Q: What is the target, and where is its site?

A: It is a thioesterase domain-containing protein from Pseudomonadota. The site spans a helical face, a neighbouring strand edge and nearby loops.

Q: Here is the target sequence: MKADERHLNPLGGVHGGFAATVLDSVTGCAVHSMLEAGVGYGTIDLNIKMCRPIPQNVELLATGNVINLSKNLGISEGKIVDENGKIYAYASATCMIIRK

And here is the starting minibinder, 73 residues long: SNTFPFRMIVMPYEFTAEEWAEIRRIFHEVFRENGGEPSDEVMKEWLRRALEKFGKAPFRLVKDGKIIFPPDQ

Here is the predicted structure of the unmutated complex.
């Protein structure tokens, strides 16, 4: 397989870690905002698509929204966009809902 | 609701994979400590702890066209 080192390009390095961190935050927050006090969650899967290089010195907006919420699972998505709506990164998340 | 938007400006700092994992862990710690309610205060505290631990924060937080973290911007 010849693609392994090339798939570790700069787009996937520094920007990948940034995108994962931000998208984890907004997808988890979206799910939790739909839950009652005292109900927790844990993200069990976060799938990220790096759409464009993340620019410096540009105001970006990170958003998350719930796609589906059931008794034990929350499905959410998140994105990082600029003021024109251009998408730089996208994620889907599966969250386990923890009830006591 | 079903969204919590926030605005940011990316800083040119490099973090290792382990450092990013710790930044994510700090977020979950701050978020849980605040009752799981997202807010500007949660985001600021997250970034403050990252700054304290690593000497640098991954991004500046922006609201209404103003930098609200770090506070001296």
């Amino acid at each position: 397989m010849k693609a392994d080192e090339r798939h570790l390009n700069p787009l996937g390095g520094v920007h990948g870690g940034f995108a994962a961190t931000v998208l984890d935050s907004v997808t988890g927050c979206a799910v939790h905002s739909m839950l009652e006090a005292g109900v927790g969650y844990g993200t069990i899967d976060l799938n990220i698509k790096m759409c464009r290089p993340i620019p410096q010195n540009v105001e970006l907006l990170a958003t998350g929204n719930v796609i589906n919420l059931s008794k034990n699972l929350g499905i959410s998505e998140g994105k990082i966009v600029d003021e024109n709506g251009k998408i730089y990164a996208y994620a889907s998340a599966t969250c386990m809902i923890i009830r006591k | 609701s079903n969204t919590f938007p926030f605005r940011m400006i990316v800083m040119p700092y490099e973090f290792t994979a382990e450092e990013w994992a710790e930044i994510r862990r700090i977020f979950h710690e701050v978020f849980r400590e605040n009752g799981g309610e997202p807010s500007d205060e949660v985001m600021k505290e997250w970034l403050r702890r990252a700054l304290e631990k690593f000497g640098k924060a991954p991004f500046r937080l922006v609201k209404d066209g103003k930098i609200i973290f770090p506070p001296d911007q």

How are its variants judged?

A: Each is compared with the template, the best design so far. All structures and binding outcomes are computer predictions, not measurements. Substitutions are always in the binder.

Q: Binder Met8, in the first strand, rests against target Phe18, Val22, Leu60 and Ala62, and pairs backbones with Leu60. Is p.Met8Glu predicted to strengthen or weaken binding?

A: Predicted to weaken it greatly, and no reliable bound arrangement emerges. Burying a charge in this hydrophobic patch is probably too costly.

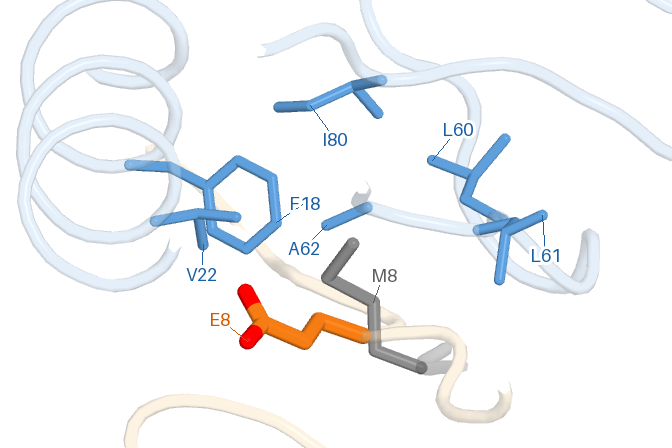
The p.Met8Glu variant overlaid on the template's pose, with the old side chain gray, the new one orange and target residues, including Phe18, Val22 and Leu60, blue. In every panel, a dashed line is a polar contact in that particular model; a bond that most other predictions lack is treated as absent in the text.

Q: Binder Met11, in a loop, has no stable target contact. What does p.Met11Gly do to the interaction?

A: It tightens the predicted interaction, and this variant becomes the template. Gly11 only grazes target Gln56, but binder Met8 gains target Leu61, binder Val10 trades target Ile54 for Gln56, and binder Arg60 hydrogen-bonds to target Asn57. Glycine's flexibility may let its neighbours settle.

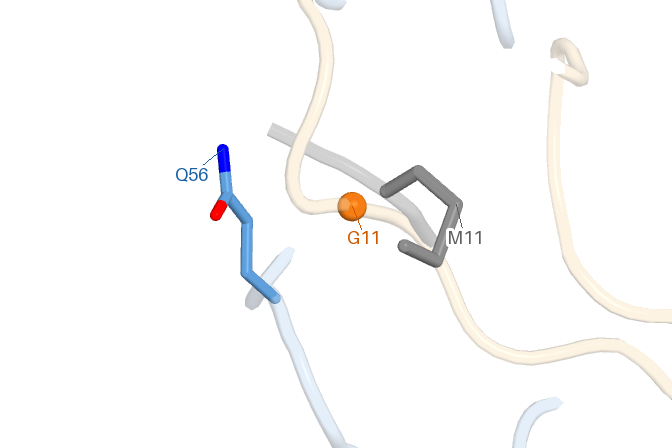
The p.Met11Gly substitution beside target Gln56.

Q: Binder Phe31, in the first helix, touches target Cys29, His32 and Tyr41. Is p.Phe31Met better, worse or a tie?

A: A predicted tie, so the template stays. Methionine keeps only Cys29, suggesting that the ring's other contacts add little.

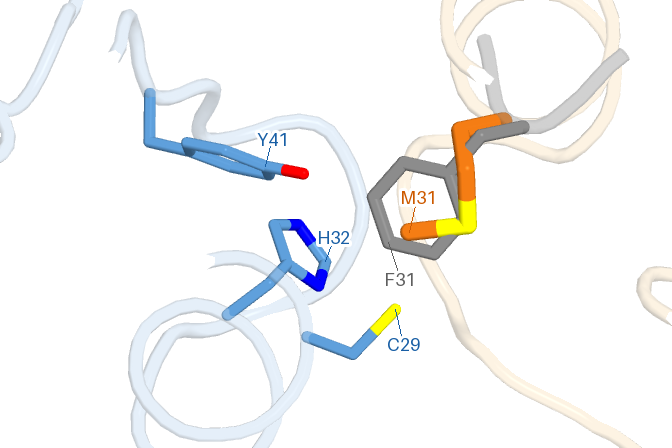
The p.Phe31Met substitution with target Cys29, His32 and Tyr41.

Q: Binder Met8 now touches target Leu61 as well as its original patch. Is the p.Met8Tyr variant predicted to be the better binder?

A: No, predicted worse. Tyrosine keeps the backbone bond but loses packing against target Leu60 and Leu61, while binder Phe6 loses packing against target Val22 and Ala62. The rigid ring probably crowds a space that flexible methionine fits.

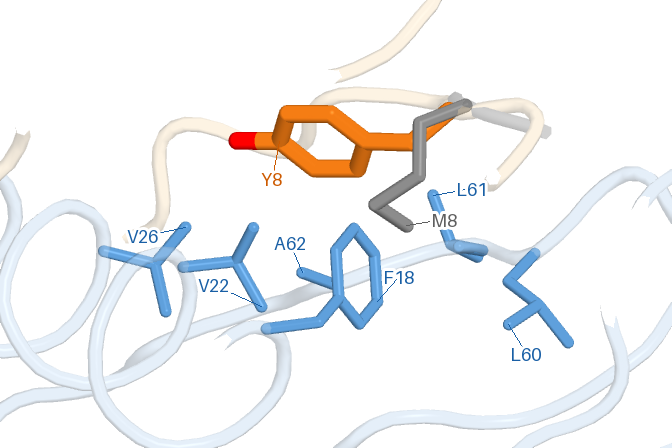
The p.Met8Tyr substitution among target Phe18, Val22, Leu60 and Ala62.

Q: Binder Phe4, in the first strand, just brushes target Val26. Is binding diminished with p.Phe4Leu?

A: Yes, predicted binding is diminished. Leucine makes no lasting contact, and binder Thr3 loses target Asn65. The ring may help position the strand, though its faint contact explains little.

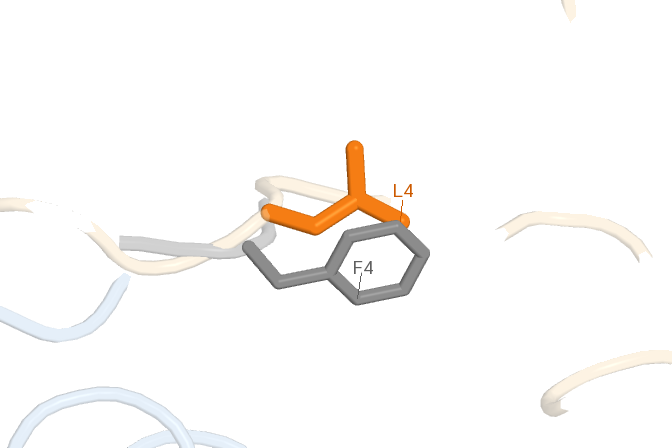
The p.Phe4Leu substitution, with no target residue close enough to draw.

Q: Binder Trp20, in the first helix, lies against target Gly17, Phe18 and Thr21 and hydrogen-bonds to the backbone of Val14. Should p.Trp20Ala strengthen or weaken binding?

A: It is predicted to weaken it sharply. Alanine retains only Gly17, and nearby contacts rearrange. A methyl group apparently cannot replace the indole's broad surface and hydrogen-bond donor.

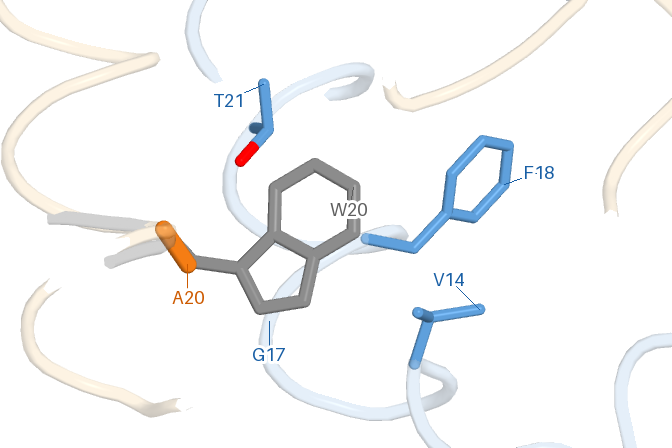
The p.Trp20Ala substitution with target Val14, Gly17, Phe18 and Thr21.

Q: On the same helix, binder Arg24 contacts target Thr21 and Asp24, hydrogen-bonding to the threonine. Say what p.Arg24Ile does to the interaction.

A: It loosens the modelled interaction greatly. Isoleucine still touches Thr21, but loses the hydrogen bond and Asp24. This polar, acidic spot probably suits a long, positive side chain.

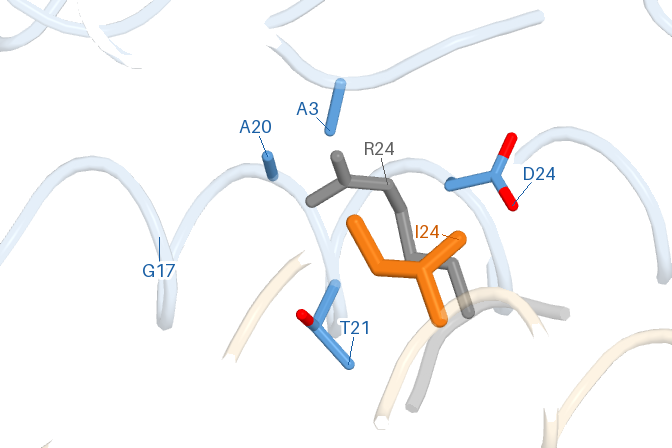
The p.Arg24Ile substitution near target Ala20, Thr21 and Asp24.

Q: Binder Pro5, in the first strand, skims target Leu61, Ala62 and Thr63. How would you tag p.Pro5Lys: better, worse or tie?

A: Better, by prediction, and it joins the template. Lysine lies against Leu61 and Thr63, and binder Phe4 gains target Ala30, although binder Met8 loses Leu61. Replacing proline may relax the strand while supplying a longer side chain for packing.

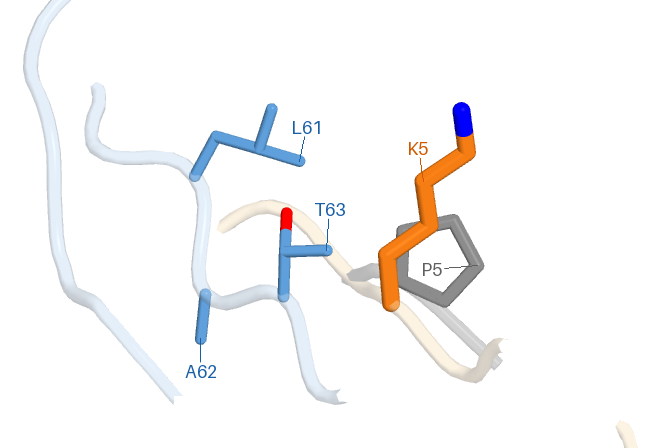
The p.Pro5Lys substitution with target Leu61, Ala62 and Thr63.

Q: Binder Asn2, in the opening loop, touches target Met34 and Val66 and pairs backbones with Val66. Is the p.Asn2Ala variant predicted to bind better?

A: No, predicted comparable, and it is not kept. The same contacts persist, so the side-chain amide seems dispensable.

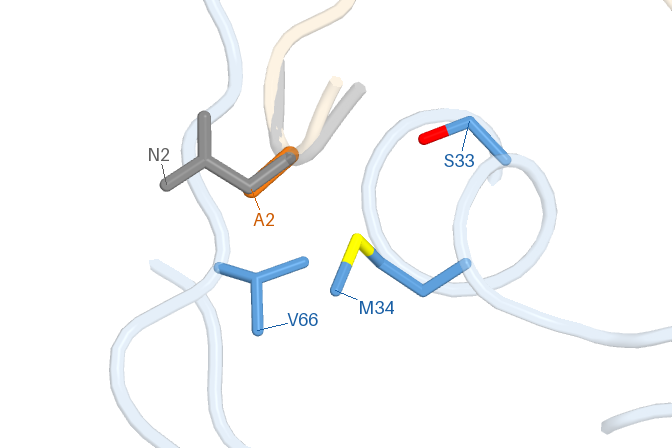
The p.Asn2Ala substitution beside target Ser33, Met34 and Val66.

Q: Binder Phe27, in the first helix, covers target Ser25 and Cys29. Does p.Phe27Ile diminish binding?

A: Yes, in the prediction. Isoleucine reaches only Ser25, and binder Gly36 loses its hydrogen bond to target His32. Binder His28 gains contacts, but these apparently cannot make up for the ring's reach.

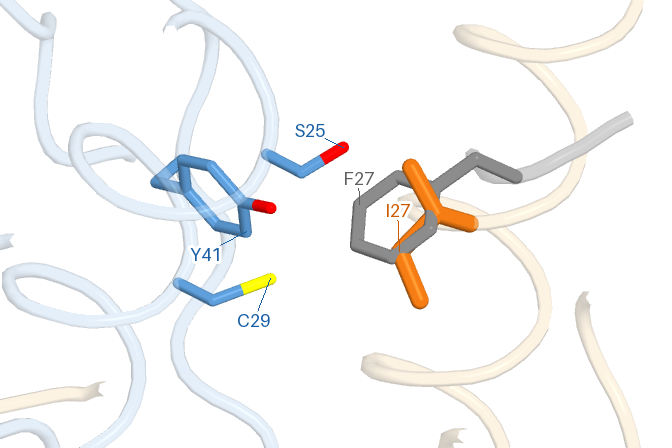
The p.Phe27Ile substitution with target Ser25, Cys29 and Tyr41.

Q: Binder Thr3, in the first strand, touches target Asn65, while binder Phe27 meets target Ser25 and Cys29. Do p.Thr3Asn and p.Phe27Tyr together strengthen or weaken binding?

A: They are predicted to weaken it greatly. Both new residues keep those partners, while binder Met8 trades packing on target Ala62 for Ile80. The contacts do not explain so large a drop, and neither substitution can be singled out.

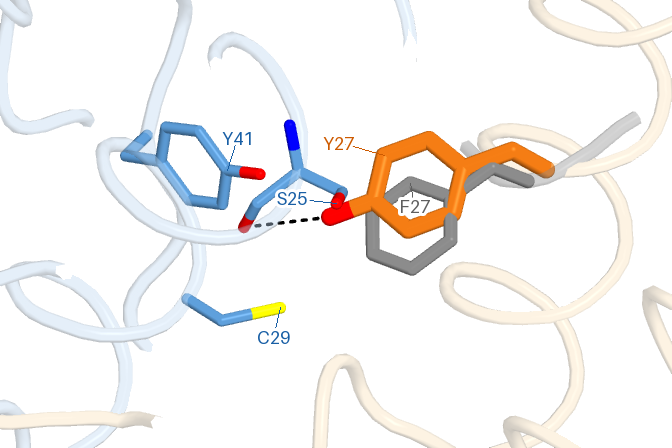
The p.Phe27Tyr substitution near target Ser25, Cys29 and Tyr41.

Q: Binder Gly11 grazes target Gln56. What does p.Gly11Phe do to the interaction?

A: Nothing notable; the predicted interaction holds, and glycine stays. Phenylalanine also just grazes Gln56. Since a bulky residue does about as well, flexibility alone is unlikely to explain glycine's earlier gain.

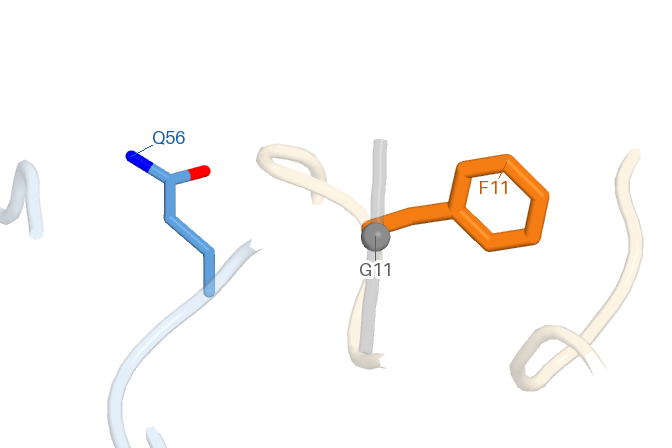
The p.Gly11Phe substitution beside target Gln56.

Q: Binder Phe59, in a loop, leans on target Phe18. Is p.Phe59Lys better, worse or a tie?

A: Far worse, as predicted binding goes, with no dependable placement on the target. The ring probably completes a hydrophobic cluster where a charge is poorly tolerated.

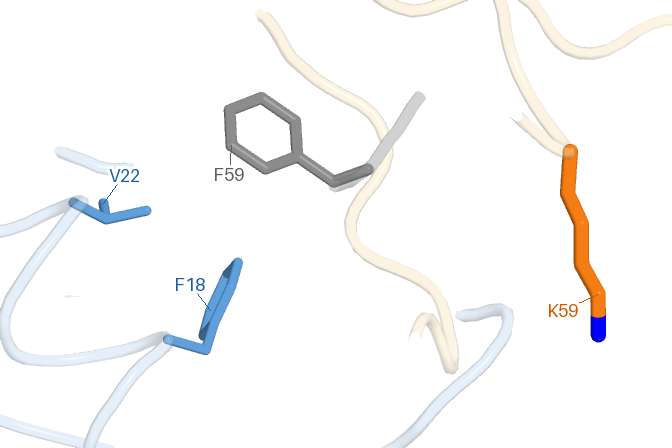
The p.Phe59Lys variant overlaid on the template's pose, with target Phe18 and Val22.

Q: Binder Arg24 touches target Thr21 and Asp24, and binder Trp46, in the second helix, also touches Thr21. Do p.Arg24Leu and p.Trp46Lys together make a better binder?

A: No, predicted worse. Leucine keeps only Asp24, lysine merely brushes target Ser25, and binder Phe27 shifts from target Ser25 and Cys29 to Thr21. Disturbed packing along the target helix is a plausible cause, but the two effects cannot be separated.

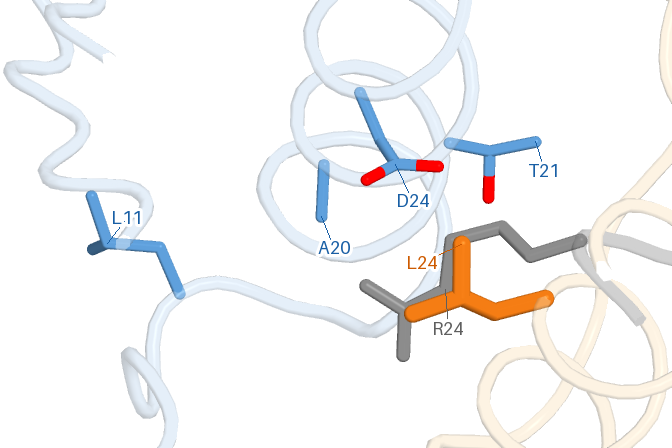
The p.Arg24Leu substitution with target Leu11, Ala20, Thr21 and Asp24.

Q: Binder Asn2 contacts target Met34 and Val66, and binder Ile9, in the first strand, lies along target Asn57, Val58 and Glu59. Is binding diminished with p.Asn2Ile plus p.Ile9Leu?

A: Yes, predicted binding is greatly diminished. Ile2 keeps its backbone bond to Val66 but loses the packing there, and Leu9 loses Glu59. The altered shapes may seat the strand less well, though either substitution could be responsible.

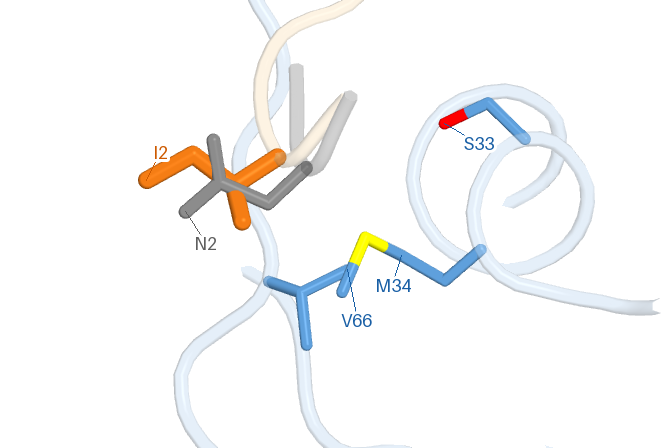
The p.Asn2Ile substitution near target Ser33, Met34 and Val66.

Q: Binder Phe6, in the first strand, nestles against target Val22, Val26 and Ala62, pairing backbones with Ala62. Binder Glu37, in a loop, skims target His32. Do p.Phe6Asp and p.Glu37Ala together strengthen or weaken binding?

A: They are predicted to weaken it severely, leaving no trustworthy bound structure. Aspartate in a hydrophobic patch is the likelier cause, but this variant does not isolate it.

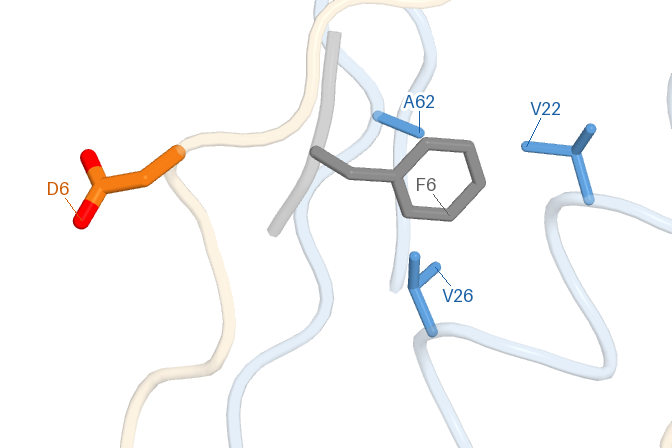
The p.Phe6Asp substitution overlaid on the template's pose, with target Val22, Val26 and Ala62.

Q: Binder Phe4 now sits against target Val26, Cys29 and Ala30 and pairs backbones with Gly64. Say what p.Phe4Gln does to the interaction.

A: It loosens the computed interaction. Glutamine loses Val26 while keeping the rest. As leucine also falls short, the position seems to prefer an aromatic ring, beyond simple hydrophobicity.

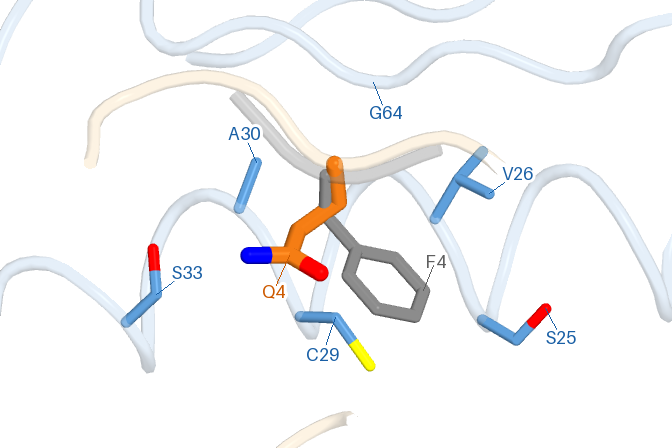
The p.Phe4Gln substitution among target Val26, Cys29, Ala30 and Gly64.

Q: In the first helix, binder Ile23 scarcely reaches target Thr21, and binder Phe31 touches target Cys29, His32 and Tyr41. Tag p.Ile23Val with p.Phe31Met: better, worse or tie?

A: Predicted better, and both are kept. Val23 settles against Thr21, and Met31 touches Cys29 and His32. Binder Arg24, Trp46 and Phe59 gain target Ala20, Ser25 and Val22, respectively, suggesting a closer fit. Alone, p.Phe31Met ties on an earlier template, so the gain may come from valine or from the combination.

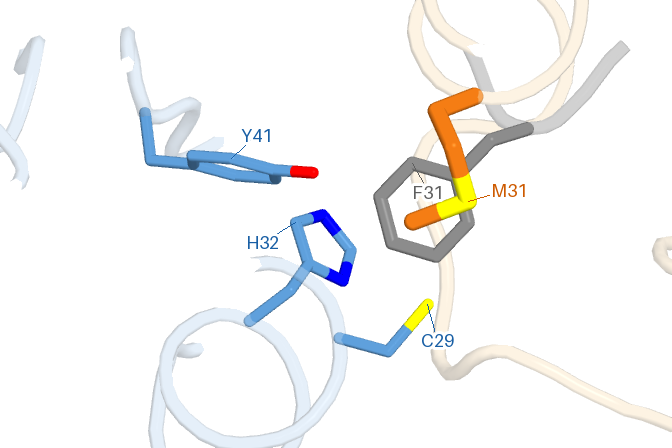
The p.Phe31Met substitution in the paired variant, with target Cys29, His32 and Tyr41.

Q: Which design is best overall?

A: The one carrying p.Pro5Lys, p.Met11Gly, p.Ile23Val and p.Phe31Met. It is predicted to bind far better than the start, with a confidently modelled interface.

Its sequence is: SNTFKFRMIVGPYEFTAEEWAEVRRIFHEVMRENGGEPSDEVMKEWLRRALEKFGKAPFRLVKDGKIIFPPDQ

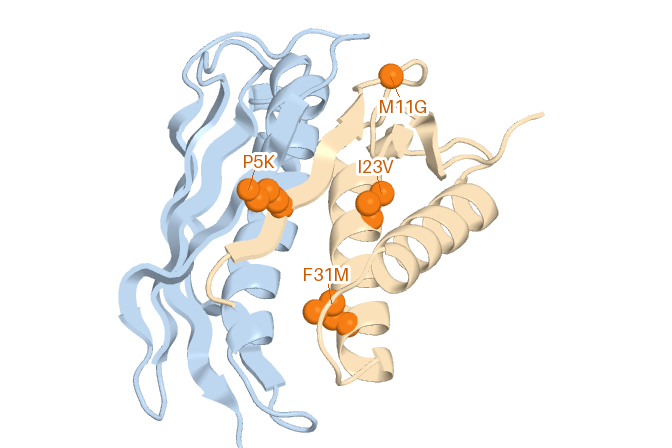
The final complex, with the target pale blue, the binder pale orange and side chains that differ from the start as orange spheres.

Q: What does this target want from a binder?

A: The predictions favor an extended segment whose backbone pairs with target Leu60, Ala62, Gly64 and Val66. On the binder, they favor aromatic Phe4 and Phe6 and flexible, nonpolar Met8 along that strand, with Phe59 completing the hydrophobic cover and lysine replacing proline at position 5.

Against the target helix, they favor the binder's broad Trp20, long, positive Arg24 and aromatic Phe27, together with the Val23 and Met31 pair. Binder position 11 accepts glycine or phenylalanine, and position 2 tolerates alanine.

The predictions argue against charges facing target Phe18 and Val22, tyrosine at binder position 8, smaller side chains at 4, 20 or 27, and branched hydrophobic replacements for Arg24. Even conservative substitutions, made in pairs, can cost much predicted binding.